A tyrosine on a helix, with small glycine and alanine residues one turn away and a lysine one turn the other way, marks this site on a PadR family transcriptional regulator from Faecalibaculum rodentium.

Target sequence: MYENDLPLTESMFYILLALHEPRHGYAITQAVEQMTCSRVKLGAGTLYGALKTMQKKGWIEPCGEAPGSRGKKEYRLTREGSEVFEAETERMKEALKNAERVL

Starting binder, an 89-residue minibinder: GLSRRRTVRIFIEALDRIADRYNPEEYEDDFYDYAVGVLRRDARDDREVYEALLEELEDMIDFFGDDEDMASLVRMLRRLRRRIRRRLQ

Structure prediction before any mutation:
Amino acid sequence: MYENDLPLTESMFYILLALHEPRHGYAITQAVEQMTCSRVKLGAGTLYGALKTMQKKGWIEPCGEAPGSRGKKEYRLTREGSEVFEAETERMKEALKNAERVL
Amino acid sequence: GLSRRRTVRIFIEALDRIADRYNPEEYEDDFYDYAVGVLRRDARDDREVYEALLEELEDMIDFFGDDEDMASLVRMLRRLRRRIRRRLQ
């Protein structure tokens, strides 16, 4: 259980979502902007801080081979990153189910 | 003294000030003035400020260093690293 890690910040959630496919840093921001219709825009500092934190927590890691990036460093989810993402998703489902009692 | 957590937060804020610019490299002095100015409020002396900045600059350069899409930002960070290293000598 990842109780002490939840809730994720919105930035961390969407970065983990985008990294269900390996991506280099700038591509992460593009994917997040696209999937949120430009509501979530990751600044360079926010991206750096989030990636640094998630790499330290063991949720993401550099890829050894970087397909399609011309040798750029990409990131991918670890097993732990996938698990914390799923835990946050389940937390959100529970919150939504409870909110629907009054919506 | 400076805490690592506060230092990282200040660094994130300094970077986000330039995130919407066409060329982050042109804002090297703005970044320097903001980061140094805020860190000085909590630091014991300027050496502590420069050592904290250098540590975060090294981490950022390593983190983004080969990303072509971040090239202008990384060039700015490398120039700042050189500038801070000179201050520590």

Nothing here is measured: all structures and binding effects are computed predictions. Every replacement is in the binder, and each variant is built from and compared with the current lead, initially the starting design.

Q: Before I order I12L/M60E/E68K, is it predicted to hurt binding?

A: Yes, predicted binding suffers, and no reliable pose emerges. In the lead, I12 rests on target G45 and G49, M60 lies against target Y48, and E68 grazes target R70 and K72. A carboxylate beside the aromatic ring, or a lysine near basic residues, could be responsible.

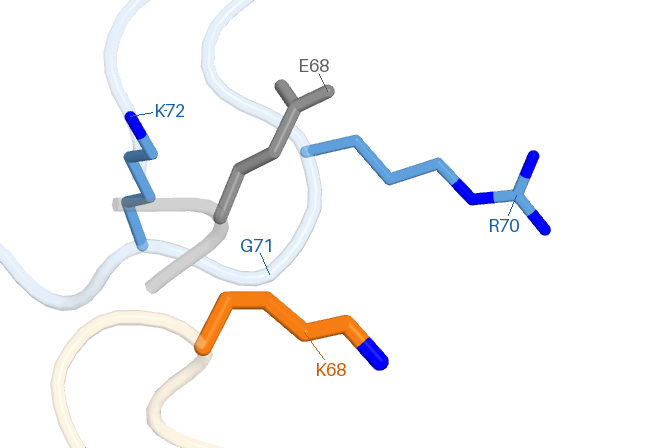
E68K near target R70, G71 and K72, with the old side chain gray, the new one orange and target residues blue. Here and below, any dashes link polar atoms that lie close in one sampled model; the text counts only contacts that most of the models share.

Q: If I drop D46E/D69E, would I miss a better predicted binder?

A: No, it is predicted to bind about the same, so the lead stays. Binder position 46 has no lasting target contact. E69 still touches target Y26 but lacks D69's salt bridge to target K72, while binder D67 gains a hydrogen bond to target H24.

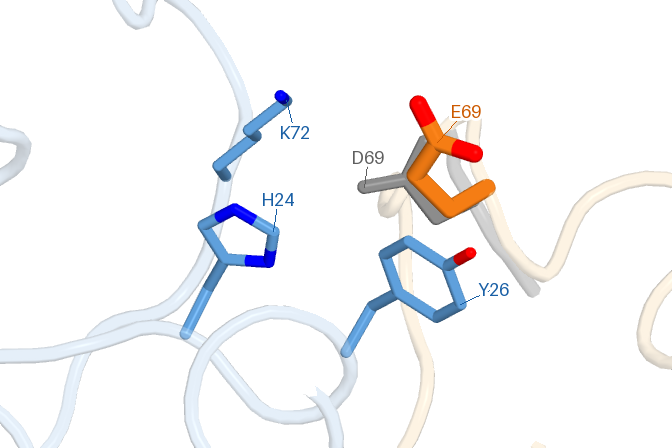
D69E with target H24, Y26 and K72.

Q: Is V8R/D20L/D69G predicted to bind worse than the current lead?

A: No, it is predicted to bind better and becomes the lead. Where D20 made no stable contact, L20 meets target Y26, T29 and A44. That nonpolar contact may outweigh the apparent costs: R8 sits near the like-charged target K52, binder E56 loses its salt bridge to that lysine, and G69 gives up the bridge to target K72.

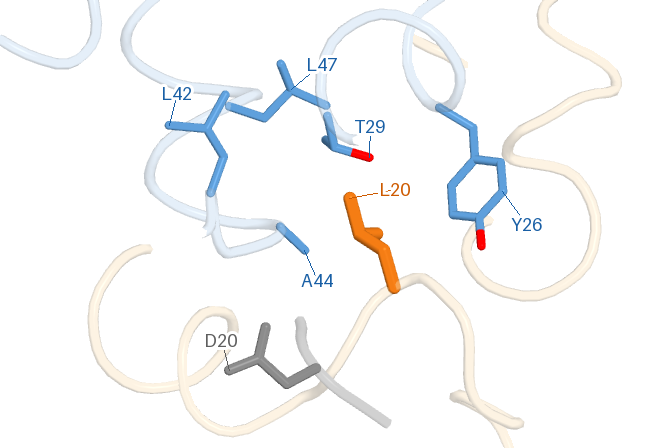
D20L near target Y26, T29 and A44, with the old binder laid onto the new pose.

Q: Would D16V/F63V hurt modelled binding?

A: Yes, modelled binding suffers greatly, with no dependable pose. D16 hydrogen-bonds to target T46 and the backbone of G45 and T46, which valine's side chain cannot do. F63 reaches target Y48, L51, K52 and Y75, a span probably too wide for valine. Either loss could matter.

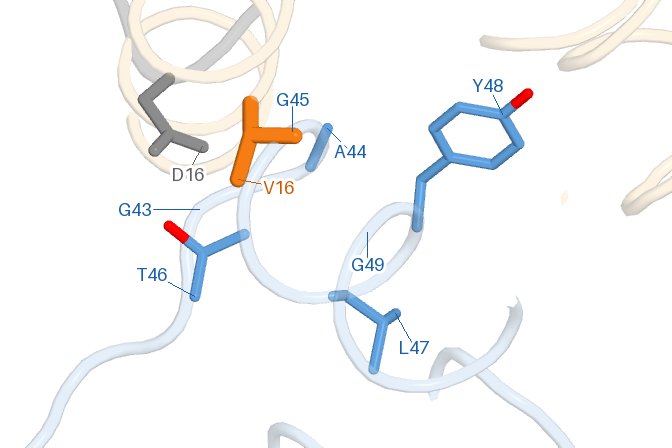
D16V near target G43 through G49, with the variant laid onto the earlier design's pose.

Q: I'm tempted to skip L15Q/D16Q/G69L. Would I miss a predicted gain?

A: No, predicted binding falls sharply and the pose is uncertain. Q15 puts a polar group where leucine covered target A44 and G45. Q16 is longer than aspartate and uncharged, so it may fit the backbone hydrogen bonds poorly. L69 adds bulk where glycine brushed target H24 and Y26.

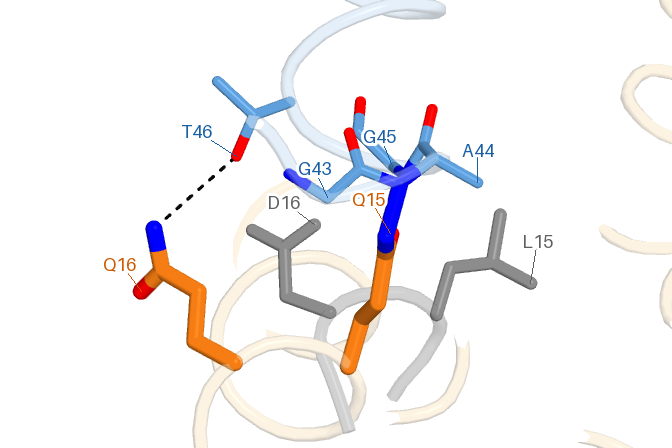
D16Q and L15Q beside target G43, A44, G45 and T46.

Q: Does L20N/F64N/E68D fall behind the lead in predicted binding?

A: Yes, it is predicted to be far worse and has no trustworthy pose. Asparagines replace two nonpolar contacts, L20 on target Y26, T29 and A44, and F64 on target Y48 and L51. These seem likelier causes than shortening E68, which only skims target R70 and G71.

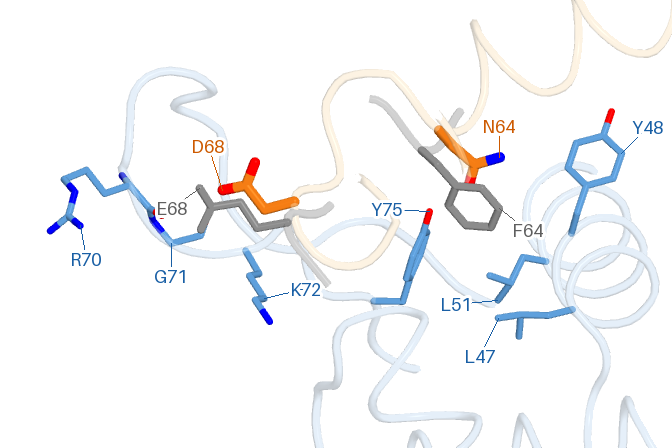
F64N and E68D with target Y48, L51, R70 and G71.

Q: Before I12V/F63M goes on the order sheet, is it expected to harm binding?

A: No, predicted binding improves greatly, and it takes the lead. The smaller V12 still covers target G45. M63 keeps phenylalanine's contacts with target Y48, L51, K52 and Y75, though not its backbone hydrogen bond to K73. Binder D59 now lies against target K52, and binder D67 against target H24. Flexible methionine may let the surfaces settle together, but V12 could contribute too.

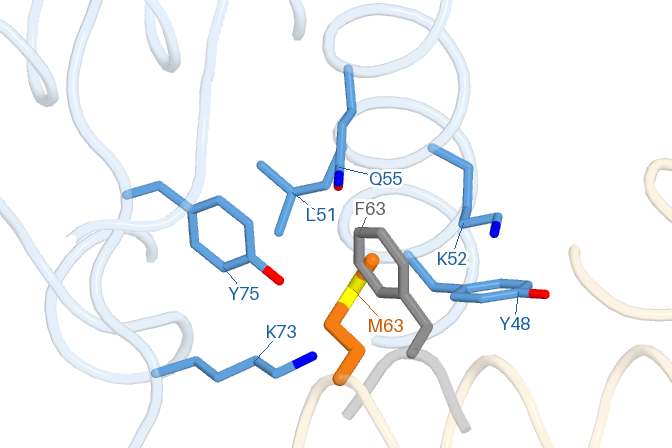
F63M among target Y48, L51, K52 and Y75.

Q: Would leaving out V12A/L15K/M63L mean missing a better predicted binder?

A: No, computed binding declines steeply, without a convincing pose. Both V12 and L15 cover target G45; alanine offers less cover and lysine brings a charge. Branched L63 may also fit less readily among target Y48, L51, K52 and Y75.

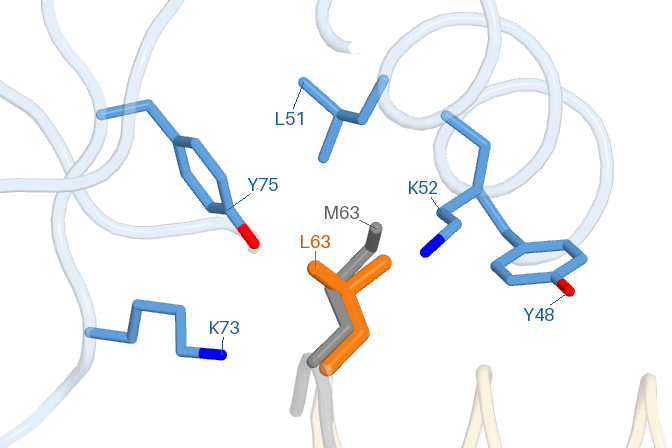
M63L among target Y48, L51, K52 and Y75.

Q: Is L15W/E68D a weaker predicted binder than the lead?

A: Yes, it is predicted to be worse. W15 touches only target G45, as leucine did, and D68 loses a faint contact with target R70. Binder D66 leaves target K72, while binder L73 gains target A44. The large indole finds no additional partner, but the contacts give no clear cause.

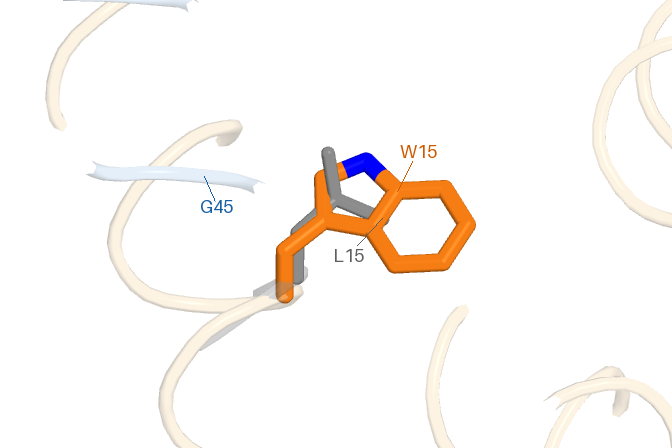
L15W beside target G45.

Q: Should I expect Y22F/D59I/M60L to hurt binding?

A: Yes, predicted binding suffers badly. I59 still touches target Y48 and K52 but cannot form aspartate's salt bridge with the lysine. L60 retains target Y48 but loses methionine's reach to A44. Both are plausible costs, whereas position 22 has no persistent target contact.

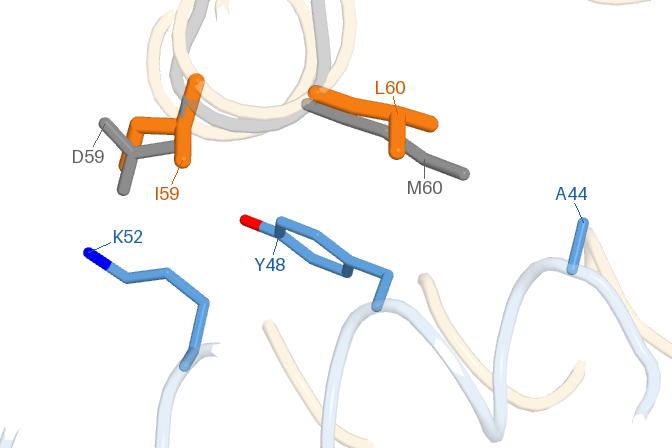
D59I and M60L with target A44, Y48 and K52.

Q: If I drop D46E on its own, do I miss a predicted improvement?

A: No, predicted binding declines greatly. Neither side chain holds a target contact, yet the pose shifts: binder R8 leaves target Y48 and K52, and binder E56 regains its salt bridge to K52. Local contacts do not explain the decline, and this replacement appeared in a neutral pair earlier, so no general rule follows.

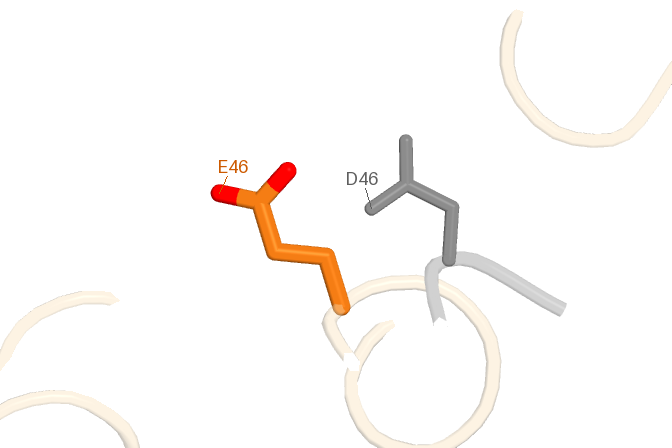
D46E, with no target residue close enough to be drawn.

Q: Is D66G worse than the current lead in modelled binding?

A: No, the predictions are comparable, and the lead is unchanged. D66 leans on target K72, whereas G66 makes a backbone-to-backbone hydrogen bond with target G71. One loop contact apparently substitutes for the other.

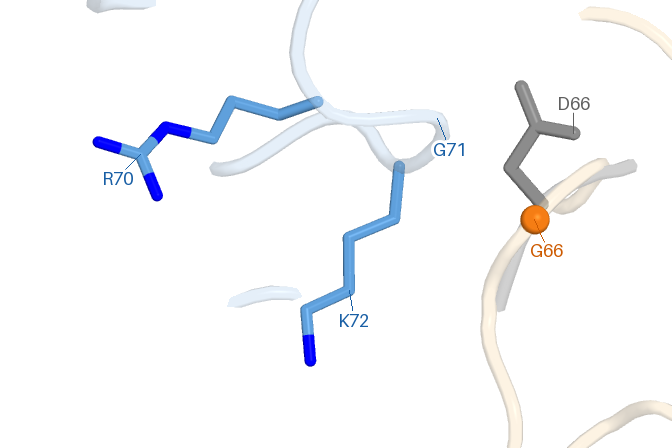
D66G beside target R70, G71 and K72.

Q: Before I order L15M, does it hurt predicted binding?

A: No, it is predicted to help and becomes the lead. Both residues rest on target G45, so the contacts alone do not explain the gain. Glycine leaves the helix backbone exposed, and an unbranched nonpolar chain may lie against it more comfortably.

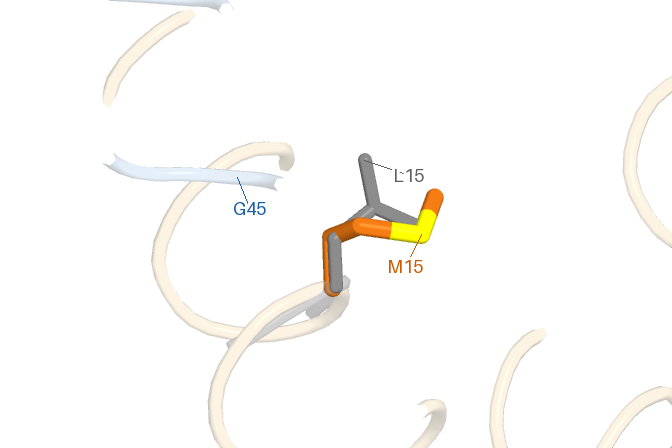
L15M beside target G45.

Q: Would cutting D59V/D67Y/L73A from the panel cost me a better predicted binder?

A: No, predicted binding drops heavily and no pose is reliable. The variant removes D59's salt bridge to target K52, trims L73 where it touches target A44, and puts a bulky ring where D67 hydrogen-bonds to target H24 and the backbone of G25 and Y26. Their separate costs are unknown.

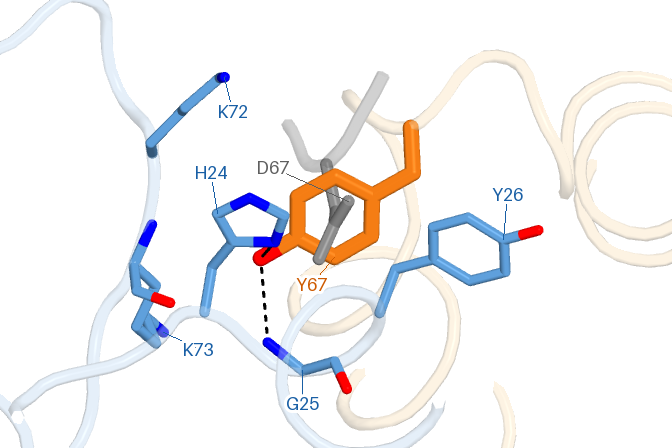
D67Y with target H24, G25 and Y26.

Q: Is the reversion M63F predicted to bind worse than the lead?

A: Yes, it is worse in the prediction. Phenylalanine adds target Y75 and a backbone hydrogen bond to K73, but on the binder's first helix, R8 loses target Y48, M15 loses G45, and D16 loses its bond to the A44 backbone. The rigid ring may unseat that helix. This single replacement supports methionine's share in the earlier gain.

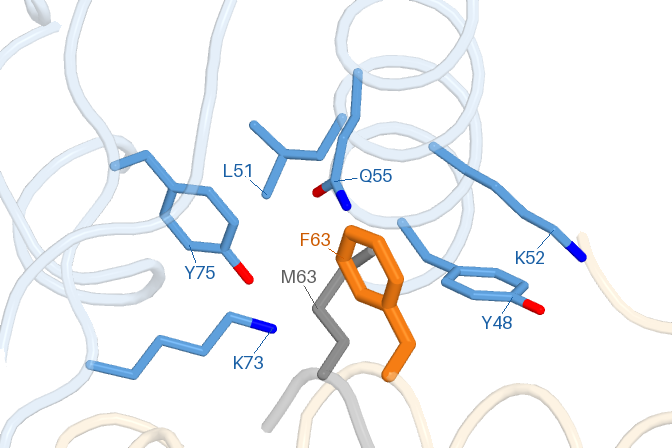
M63F among target Y48, L51, K52, K73 and Y75.

Q: If I order F11L/D66N, should I expect binding to suffer?

A: Yes, predicted binding weakens. L11 loses the contact F11 makes with target Y48, while N66 keeps target G71 and adds R70. Binder L20, M60 and F64 also lose target G43, A44 and L51, respectively. Since position 66 tolerated glycine, the missing aromatic ring is the likelier cause.

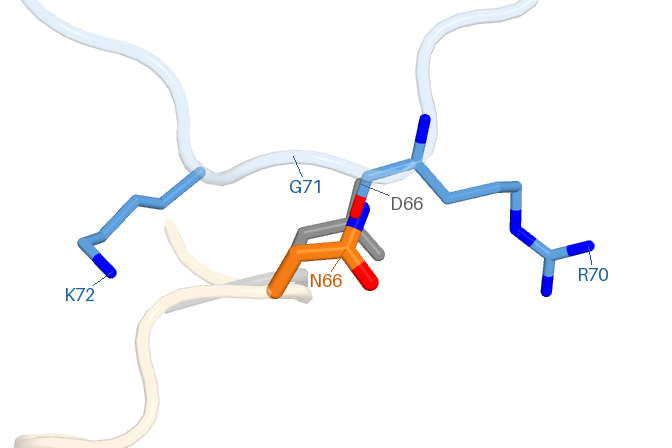
D66N beside target R70, G71 and K72.

Q: I'm tempted to drop D59L/M70E. Would I lose a better predicted binder?

A: No, modelled binding is far poorer. L59 retains target Y48 but loses K52 and the salt bridge. E70 keeps target Y26 but loses G25, and it brings a negative charge near binder D67, which may be unfavorable.

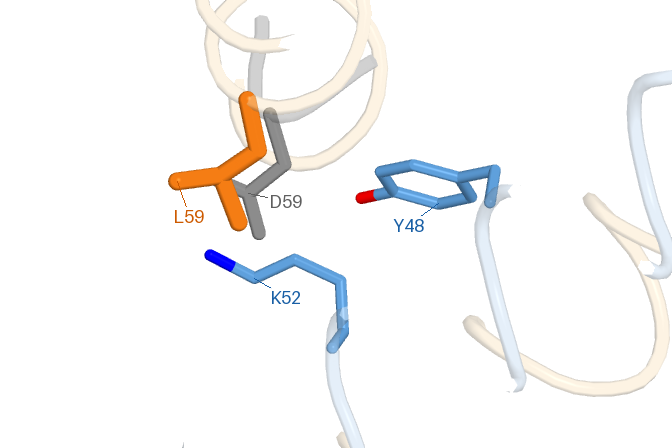
D59L with target Y48 and K52.

Q: Is D59E/M63T/D67E predicted to trail the current lead?

A: Yes, predicted binding is much worse. E59 keeps its charge yet loses the bridge to target K52, suggesting that length matters. T63 trades methionine's packing against target Y48, L51 and K52 for a hydrogen bond to K52. E67 preserves aspartate's contacts, making it the least likely cause.

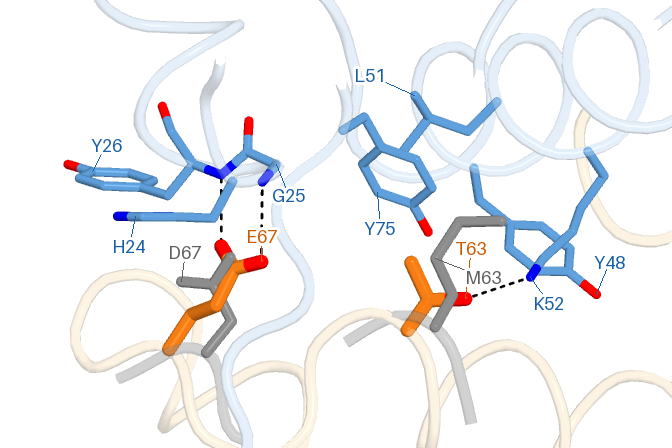
D67E and M63T with target H24, G25, Y26, Y48, L51 and K52.

The best design overall is the lead reached with L15M, carrying V8R/I12V/L15M/D20L/F63M/D69G. It is predicted to bind far better than the start, with a confidently modelled interface.

Final sequence: GLSRRRTRRIFVEAMDRIALRYNPEEYEDDFYDYAVGVLRRDARDDREVYEALLEELEDMIDMFGDDEGMASLVRMLRRLRRRIRRRLQ

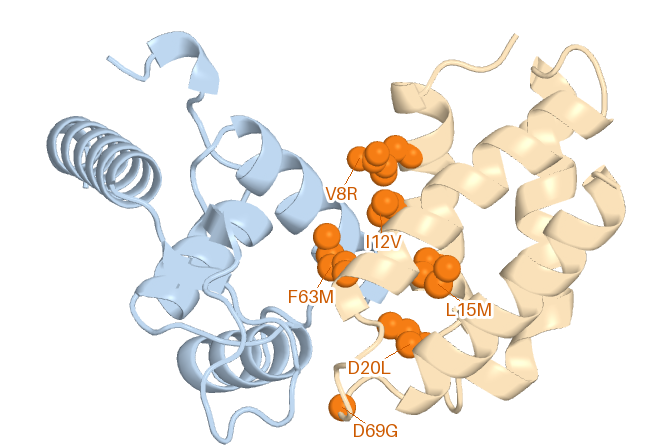
The whole final complex, with the target pale blue, the binder pale orange and side chains that differ from the start as orange spheres.

The predictions favor a largely nonpolar collar around target Y48, formed by binder F11, M60, M63 and F64, with E56 supplying hydrogen bonds. Over target G43 to G45, they favor moderate nonpolar side chains: V12, M15 and L20. The clearest preferences, each tested alone, are methionine over leucine at 15 and over phenylalanine at 63.

Binder aspartates provide the polar anchors. D16 bonds to the target backbone at A44 to T46, D67 to target H24 and the G25 and Y26 backbone, and D59 pairs with target K52. Binder M70 covers target G25 and Y26, while loop position 66 tolerates glycine.

The predictions argue against replacing D16 or D59, putting polar groups at the nonpolar contacts, shrinking F11, or placing large rings at 15, 63 or 67. Most of these warnings come from combined replacements, so they are less certain for any one position.